Side-chain changes in a minibinder designed against RimM

The target was the bacterial ribosome maturation factor RimM.

Target sequence: MMNKDFYYLGKITKLFSFKGELVFFFDVDDVSEYYDIENVFIDIQSDIIPFFIERINFKNNNATVKLQDIDSESDAKRLVNSKLYMPISSLPKLEGNKFYYHEVIGFEVFDTNEGRVGIIESINDQAAQALFEIKDGYTEILLPIVDDFIKEIDRENKKVMVTFPEGLLDIYKEKEED

Starting binder sequence: NKLYEKLMKLIEMAKKSEDPIFIMEVILPVVEGMYERVKKKVKESGGKDEELKELERMLKELIKIIKKFLRKEKAKQ

Predicted starting complex, target first:
């Protein structure tokens, strides 16, 4: 579960040593983004509390961790099964056409052939194929999130350049001719 | 219905595209999304809006057409 200010990173799974070392499981796609992690937030009795990391050694998605000021087996034992979090602001930056869904909410969408389309209001990921929900006034425009359609993500200007499949945009256009 | 005519045109264009299966798989979730929204509006109107009910029926039929096309074409692979 990700709250407004934090995202779920993983879980403390077991003790590692009598000196207070712990095993962390990183529930992430790419652990290399966390090799230099210096702190982590631990959910203790419904409080998310920061801890500094003295040492960390990864083996795939598991890591042996020594936390600052956790120096005994009894102190470390109290943390086993606790959930790990990090601030949303600390998410690894993505580049190119890779992006987090929350990152592009509010971005303006442009089509390579038709120009401005609207603003990404939300993302519908309930079905197998995620969709951008793009708003232009009262019109809601759906675009499947498919790599072939996404041409550029301009994070500085908060714009997404896409190419809609041929004919798809036309279903949202009103004809003025009677 | 103008939306129905546009969607049928889109489906026919997809059948003639370079990759009909891929394009139909793109169109299907869009039509399904429209169907769910119309279905919700029909419920909110208490089933009294005949135009919305007709649109709901038409969208459901389009979903069936697309799914039948995909089943048939994928069976050839």
């Amino acid at each position: 579960m990700m709250n407004k200010d934090f995202y779920y990173l993983g879980k403390i799974t077991k003790l590692f040593s009598f000196k207070g070392e712990l095993v962390f499981f990183f529930d992430v796609d790419d652990v290399s983004e966390y090799y230099d992690i210096e702190n982590v937030f631990i959910d203790i009795q419904s409080d998310i509390i920061p801890f500094f990391i003295e040492r960390i050694n990864f083996k795939n998605n598991n890591a042996t961790v020594k936390l600052q000021d956790i120096d005994s087996e009894s102190d470390a034992k109290r943390l086993v099964n606790s959930k790990l979090y990090m601030p949303i602001s600390s998410l690894p930056k993505l580049e190119g056409n890779k992006f987090y869904y929350h990152e592009v909410i509010g971005f303006e969408v442009f089509d390579t052939n038709e120009g401005r389309v609207g603003i990404i209001e939300s993302i519908n990921d309930q079905a197998a194929q995620a969709l951008f929900e793009i708003k232009d006034g009262y019109t809601e425009i759906l675009l499947p999130i498919v790599d072939d359609f996404i041409k550029e993500i301009d994070r500085e200007n908060k714009k997404v350049m896409v190419t809609f499949p041929e004919g798809l945009l036309d279903i949202y256009k009103e004809k003025e001719e009677d | 219905n103008k939306l129905y005519e546009k969607l049928m045109k889109l489906i026919e264009m997809a059948k003639k595209s370079e990759d009909p299966i891929f394009i139909m798989e793109v169109i299907l979730p869009v039509v399904e999304g429209m169907y769910e929204r119309v279905k919700k509006k029909v419920k909110e109107s208490g089933g009294k809006d005949e135009e919305l009910k007709e649109l709901e029926r038409m969208l459901k039929e389009l979903i069936k057409i697309i799914k039948k096309f995909l089943r048939k074409e994928k069976a050839k692979q």

All structures and outcomes here came from computational prediction, and none was confirmed by experiment.

The first variant was V26→N, in the binder's second helix, where the valine lay against P144 and F149 of the target. It ranked worse than the starting design. The prediction could not place this variant on the target with confidence, so there were no new contacts to read. Proline and phenylalanine offer little to a polar amide, and the starting interface may have been too fragile to absorb the exchange.

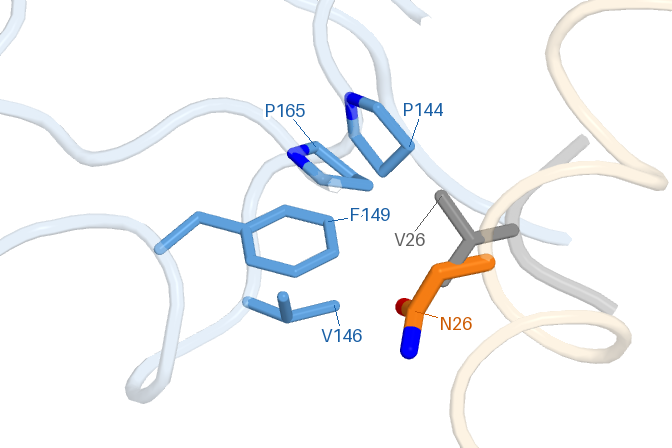
V26→N near target P144, V146, F149 and P165, with the old side chain in gray, the new one in orange and target residues in blue. Throughout, dashed lines are the polar contacts of just the one model drawn; the text goes by what most predictions agree on, which may be fewer bonds.

L10→N changed a leucine in the binder's first helix that rested on target G167 and L168. This too was expected to be a weaker binder than the start, and again no reliable bound arrangement emerged. The leucine's nonpolar, branched shape probably suited that surface in a way that a shorter, polar asparagine could not match.

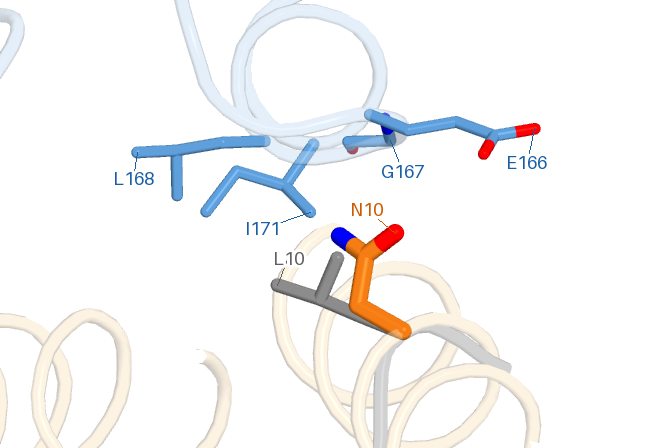
L10→N, with the variant overlaid on the earlier design's pose, beside target E166, G167, L168 and I171.

G33→T added a side chain in the second helix, where the glycine had only grazed target L142. The variant ranked far better and became the working design. T33 sat against target L131 and L142, while binder R37 gained a salt bridge to target E133 and lost its close packing against E140. Replacing glycine likely helped by putting some carbon against the leucines, by steadying the helix, or both.

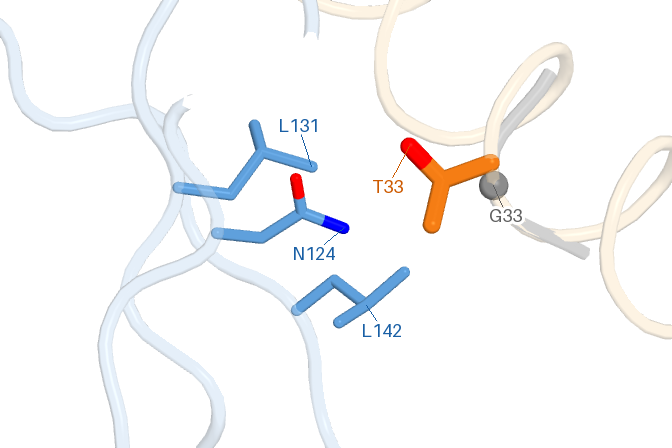
G33→T with target N124, L131 and L142.

K67→R exchanged one positive residue for another in the binder's third helix, at a position with no lasting target contact. The ranking was essentially unchanged, and the lysine stayed. The arginine did not engage the target either, as might be expected of a conservative change away from the interface.

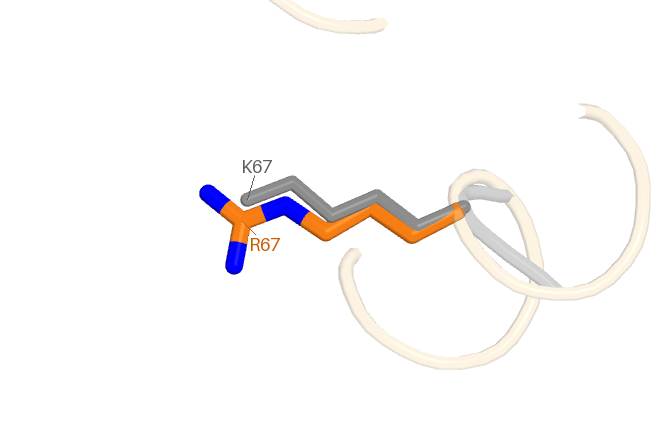
K67→R, with no target residue near enough to be drawn.

P29→G removed a proline in the second helix that leaned on target Q129 and L131. The result ranked worse than the working design. The glycine only brushed L131, although binder V30 picked up a contact with target L168. Proline is often unwelcome inside a helix, but here its ring seemed to supply useful contact surface, and its rigidity may also have shaped the helix to fit.

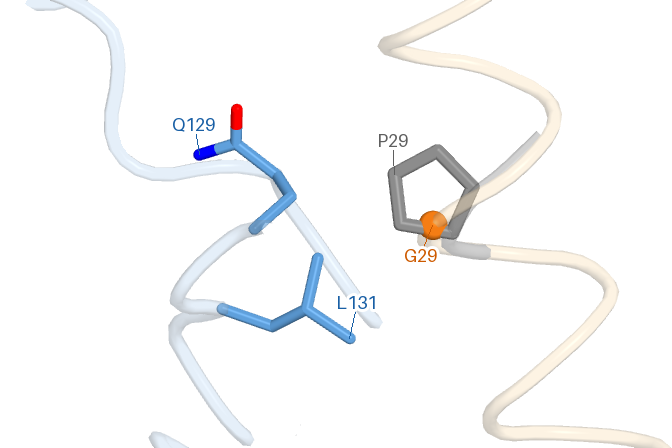
P29→G with target Q129 and L131.

V26→N was then made in the working design, which now carried T33, with the valine still lying on target P144 and F149. This time it ranked about level, and the valine was retained. N26 kept the contact with F149 but not with P144, and binder K6 lost a hydrogen bond to the backbone of target D170. The interface with T33 may have been secure enough to tolerate a change that the starting design could not. The cost of a change evidently depended on the rest of the binder.

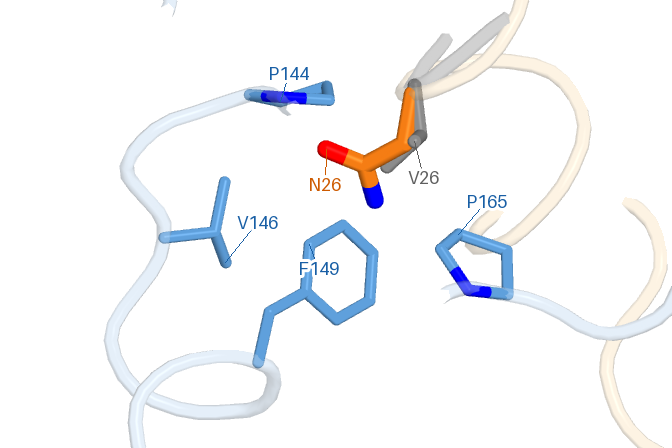
V26→N in the T33 background, with target P144, V146, F149 and P165.

F22→R put a positive charge in the second helix in place of an aromatic ring that touched target V146, D148 and F149. The variant was expected to be a weaker binder. R22 lay against D148 and formed a salt bridge with it, but no longer contacted V146 or F149. The new ion pair apparently did not repay the loss of nonpolar packing.

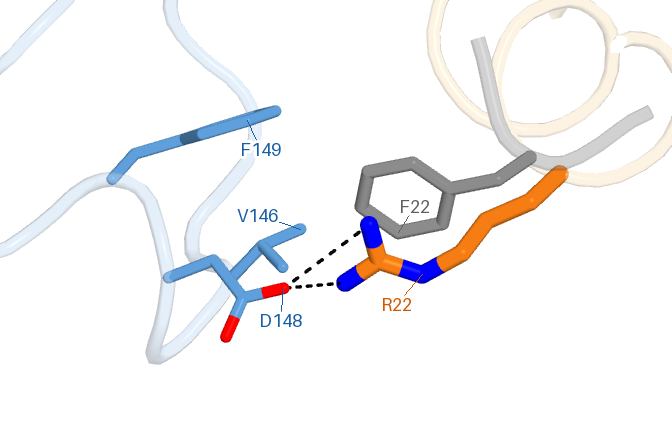
F22→R with target V146, D148 and F149.

E12→G altered a first-helix glutamate that had no steady contact with the target. It ranked worse. The glycine made no such contact either, but the helix around it sat differently. Binder K6 lost its hydrogen bonds to the backbone of target D170 and K173, and L7 lost target I171. Meanwhile binder K9 and L10 met I171, and M13 met target L168. Glycine tends to loosen helices, which could explain how a position outside the interface disturbed its neighbours.

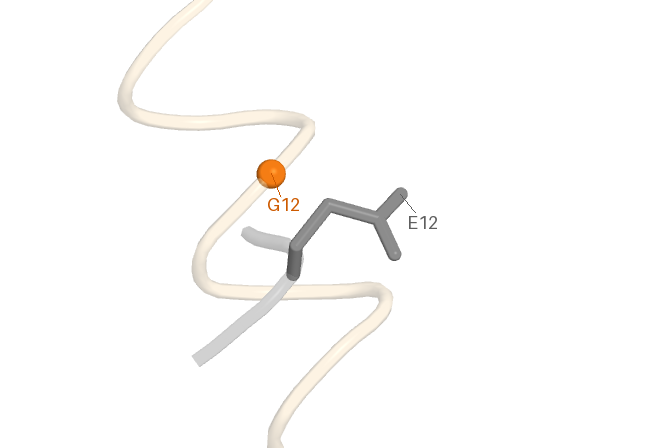
E12→G, with no target residue close enough to appear.

I23→M changed a second-helix isoleucine that likewise had no consistent target contact. Expected to be a stronger binder, this variant became the working design. M23 reached target P165, binder V26 now touched that proline too, and V30 gained target L168. In exchange, binder K6 lost its hydrogen bond to the D170 backbone and M34 lost target I171. The longer, flexible methionine probably extended the nonpolar interface to a spot that isoleucine could not readily reach.

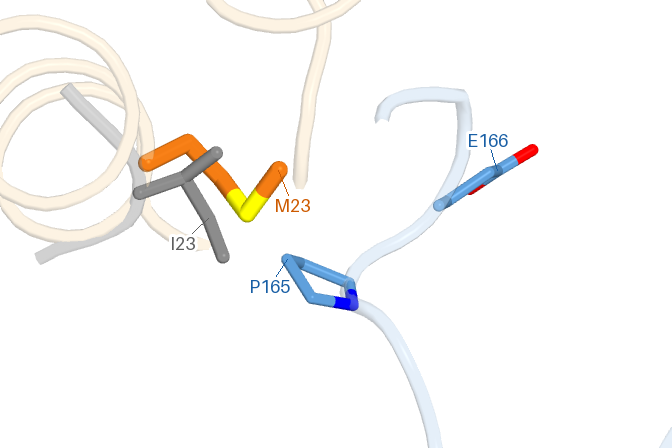
I23→M with target P165 and E166.

R37→K kept the positive charge at a second-helix position where arginine formed salt bridges with target E133 and E140. The variant ranked better and took over as the working design, now G33→T/I23→M/R37→K relative to the start. K37 preserved both bridges and also packed against E140, while binder P29 lost its contact with target L131. The slimmer lysine may have fitted more closely beside the glutamates.

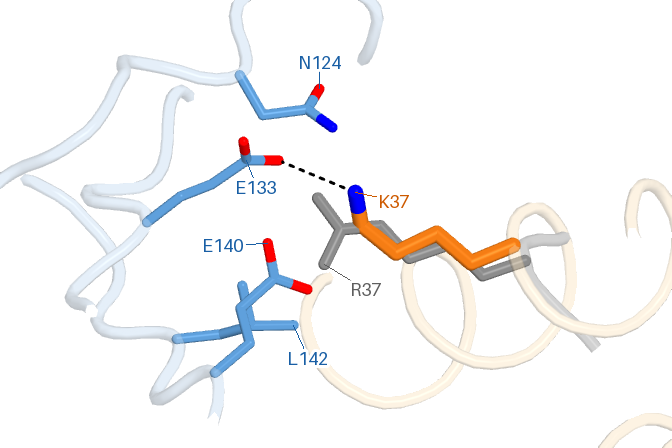
R37→K with target N124, E133, E140 and L142.

K37→N replaced that lysine, which paired with target E133 and E140, with a short neutral amide. The ranking fell, so K37 remained. N37 formed no salt bridges and only skimmed E140, and although binder P29 regained target L131, the variant still trailed. Taken together, the variants at this position suggested that the acidic patch called for a positive charge on a side chain long enough to reach it.

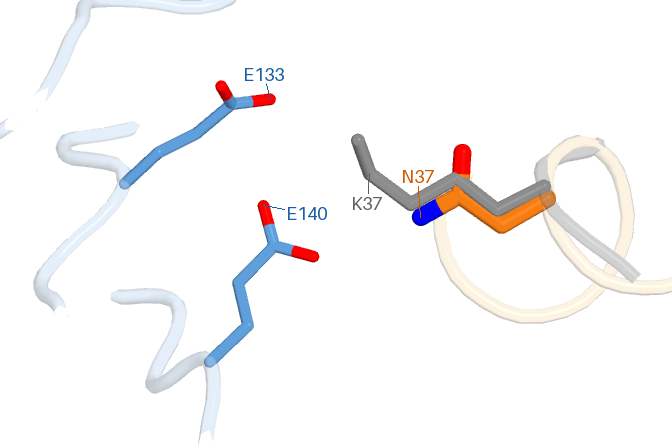
K37→N with target E133 and E140.

T33→A trimmed the threonine that sat on target L131 and L142. It made no clear difference to the ranking, and the working design kept T33. The alanine made only light contact with target N124, L131 and L142. Elsewhere, binder M13 gained target G167 and F22 lost target V146. Since alanine served about as well here, the earlier large gain may have owed more to replacing glycine than to threonine's hydroxyl or extra bulk.

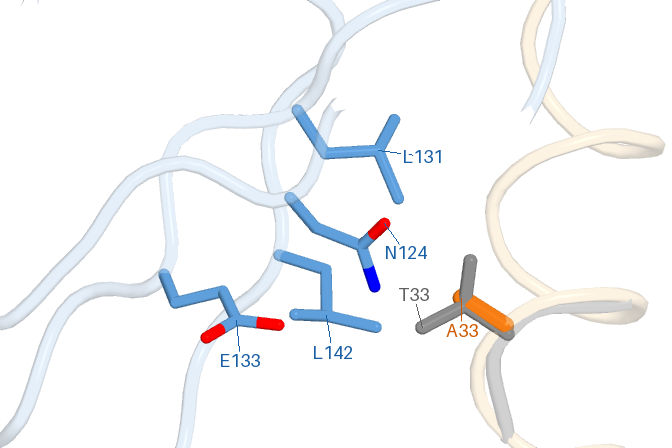
T33→A with target N124, L131, E133 and L142.

L7→Y introduced an aromatic ring in the first helix, where the leucine touched target I171. A weaker binder was predicted. Y7 still touched I171 and binder M13 gained target G167, but in the second helix V26 lost target P165 and M34 lost target Y172. The bulkier side chain may have shifted how the binder sat, at the expense of contacts some distance from the change.

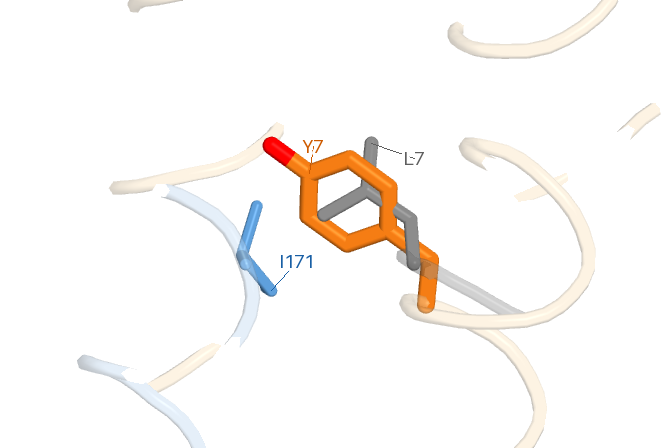
L7→Y with target I171.

K2→L made a position near the binder's N-terminus nonpolar, where the lysine had no persistent target contact. The variant ranked about the same and was not carried forward. The leucine found no steady partner either, so the added nonpolar surface presumably had nothing to bury itself against.

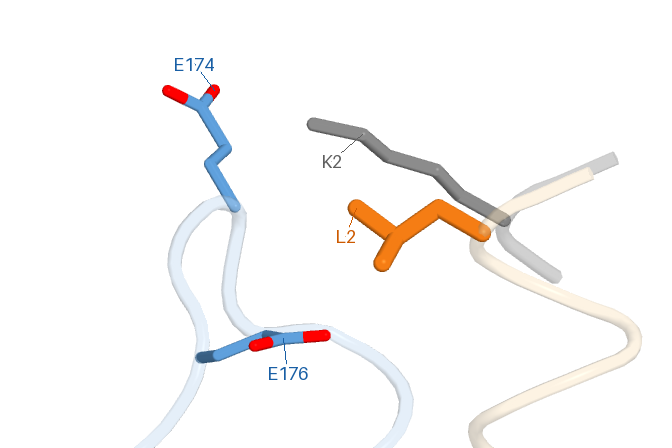
K2→L with target E174 and E176.

L10→M swapped one nonpolar side chain for another in the first helix, where the leucine now contacted target G167, L168 and I171. It ranked far worse than the working design. M10 held on to G167 and L168 but lost I171, a modest difference that did not fully explain so large a drop. With asparagine also having fared poorly here, the site seemed to favor leucine's particular branched shape, and nonpolar character alone was not enough.

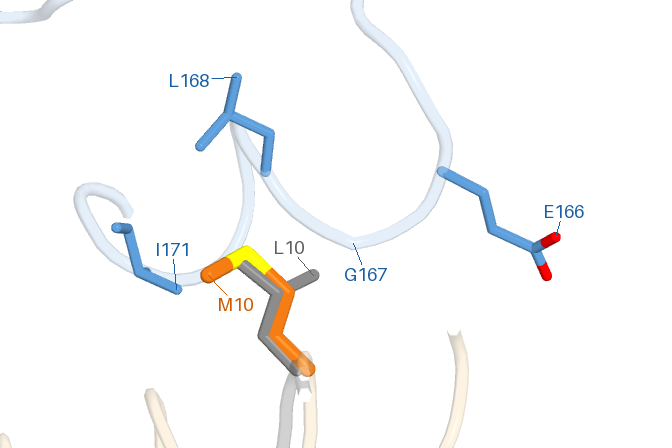
L10→M with target E166, G167, L168 and I171.

K41→R changed a second-helix lysine that lay a turn beyond K37 and had no regular contact with the target. The ranking hardly moved, and the change was left out. The arginine also stayed clear of the target, so the choice between these positive residues appeared to matter little here.

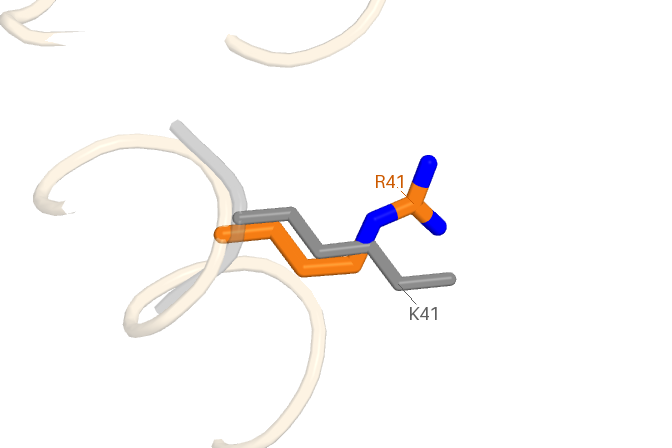
K41→R, with no target residue within drawing range.

The best design overall was I23→M/G33→T/R37→K. It ranked far better than the start, and its interface was predicted with confidence.

Final binder sequence: NKLYEKLMKLIEMAKKSEDPIFMMEVILPVVETMYEKVKKKVKESGGKDEELKELERMLKELIKIIKKFLRKEKAKQ

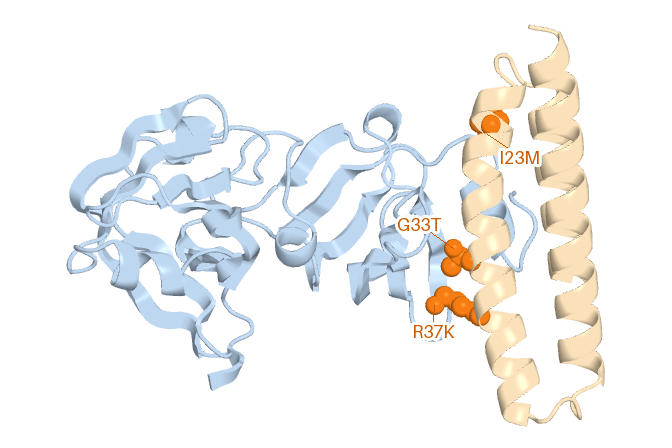
The final complex, with the target in pale blue, the binder in pale orange and the side chains that differ from the start as orange spheres.

For this target, the predictions favored a mostly nonpolar face formed by the binder's first two helices, with a positive charge toward one end. In the first helix, they preferred leucine at position 10 against target G167, L168 and I171, and leucine over tyrosine at position 7 against I171. Binder K6 bonded to the backbone of target K173 and M13 lay on E166, though neither was varied.

In the second helix, they favored phenylalanine at 22 on target V146 and F149, methionine at 23 reaching P165, and proline at 29 beside Q129. Valine at 26, on target P144, F149 and P165, was the safer choice, as asparagine was tolerated in only one background. Position 33 did well with a small side chain, threonine or alanine, facing target L131 and L142. Position 37 did best with a long positive one, lysine ahead of arginine, pairing with target E133 and E140. Binder V30, on target L142, P144 and L168, and M34, on Y172, completed the face but went untested.

The predictions argued against glycine at helical positions 12, 29 and 33, trading the ring at 22 for a salt bridge, removing the charge at 37, and replacing L10 even with the similar methionine. The changes tried at positions 2, 41 and 67, which made no steady target contact, offered no clear gain.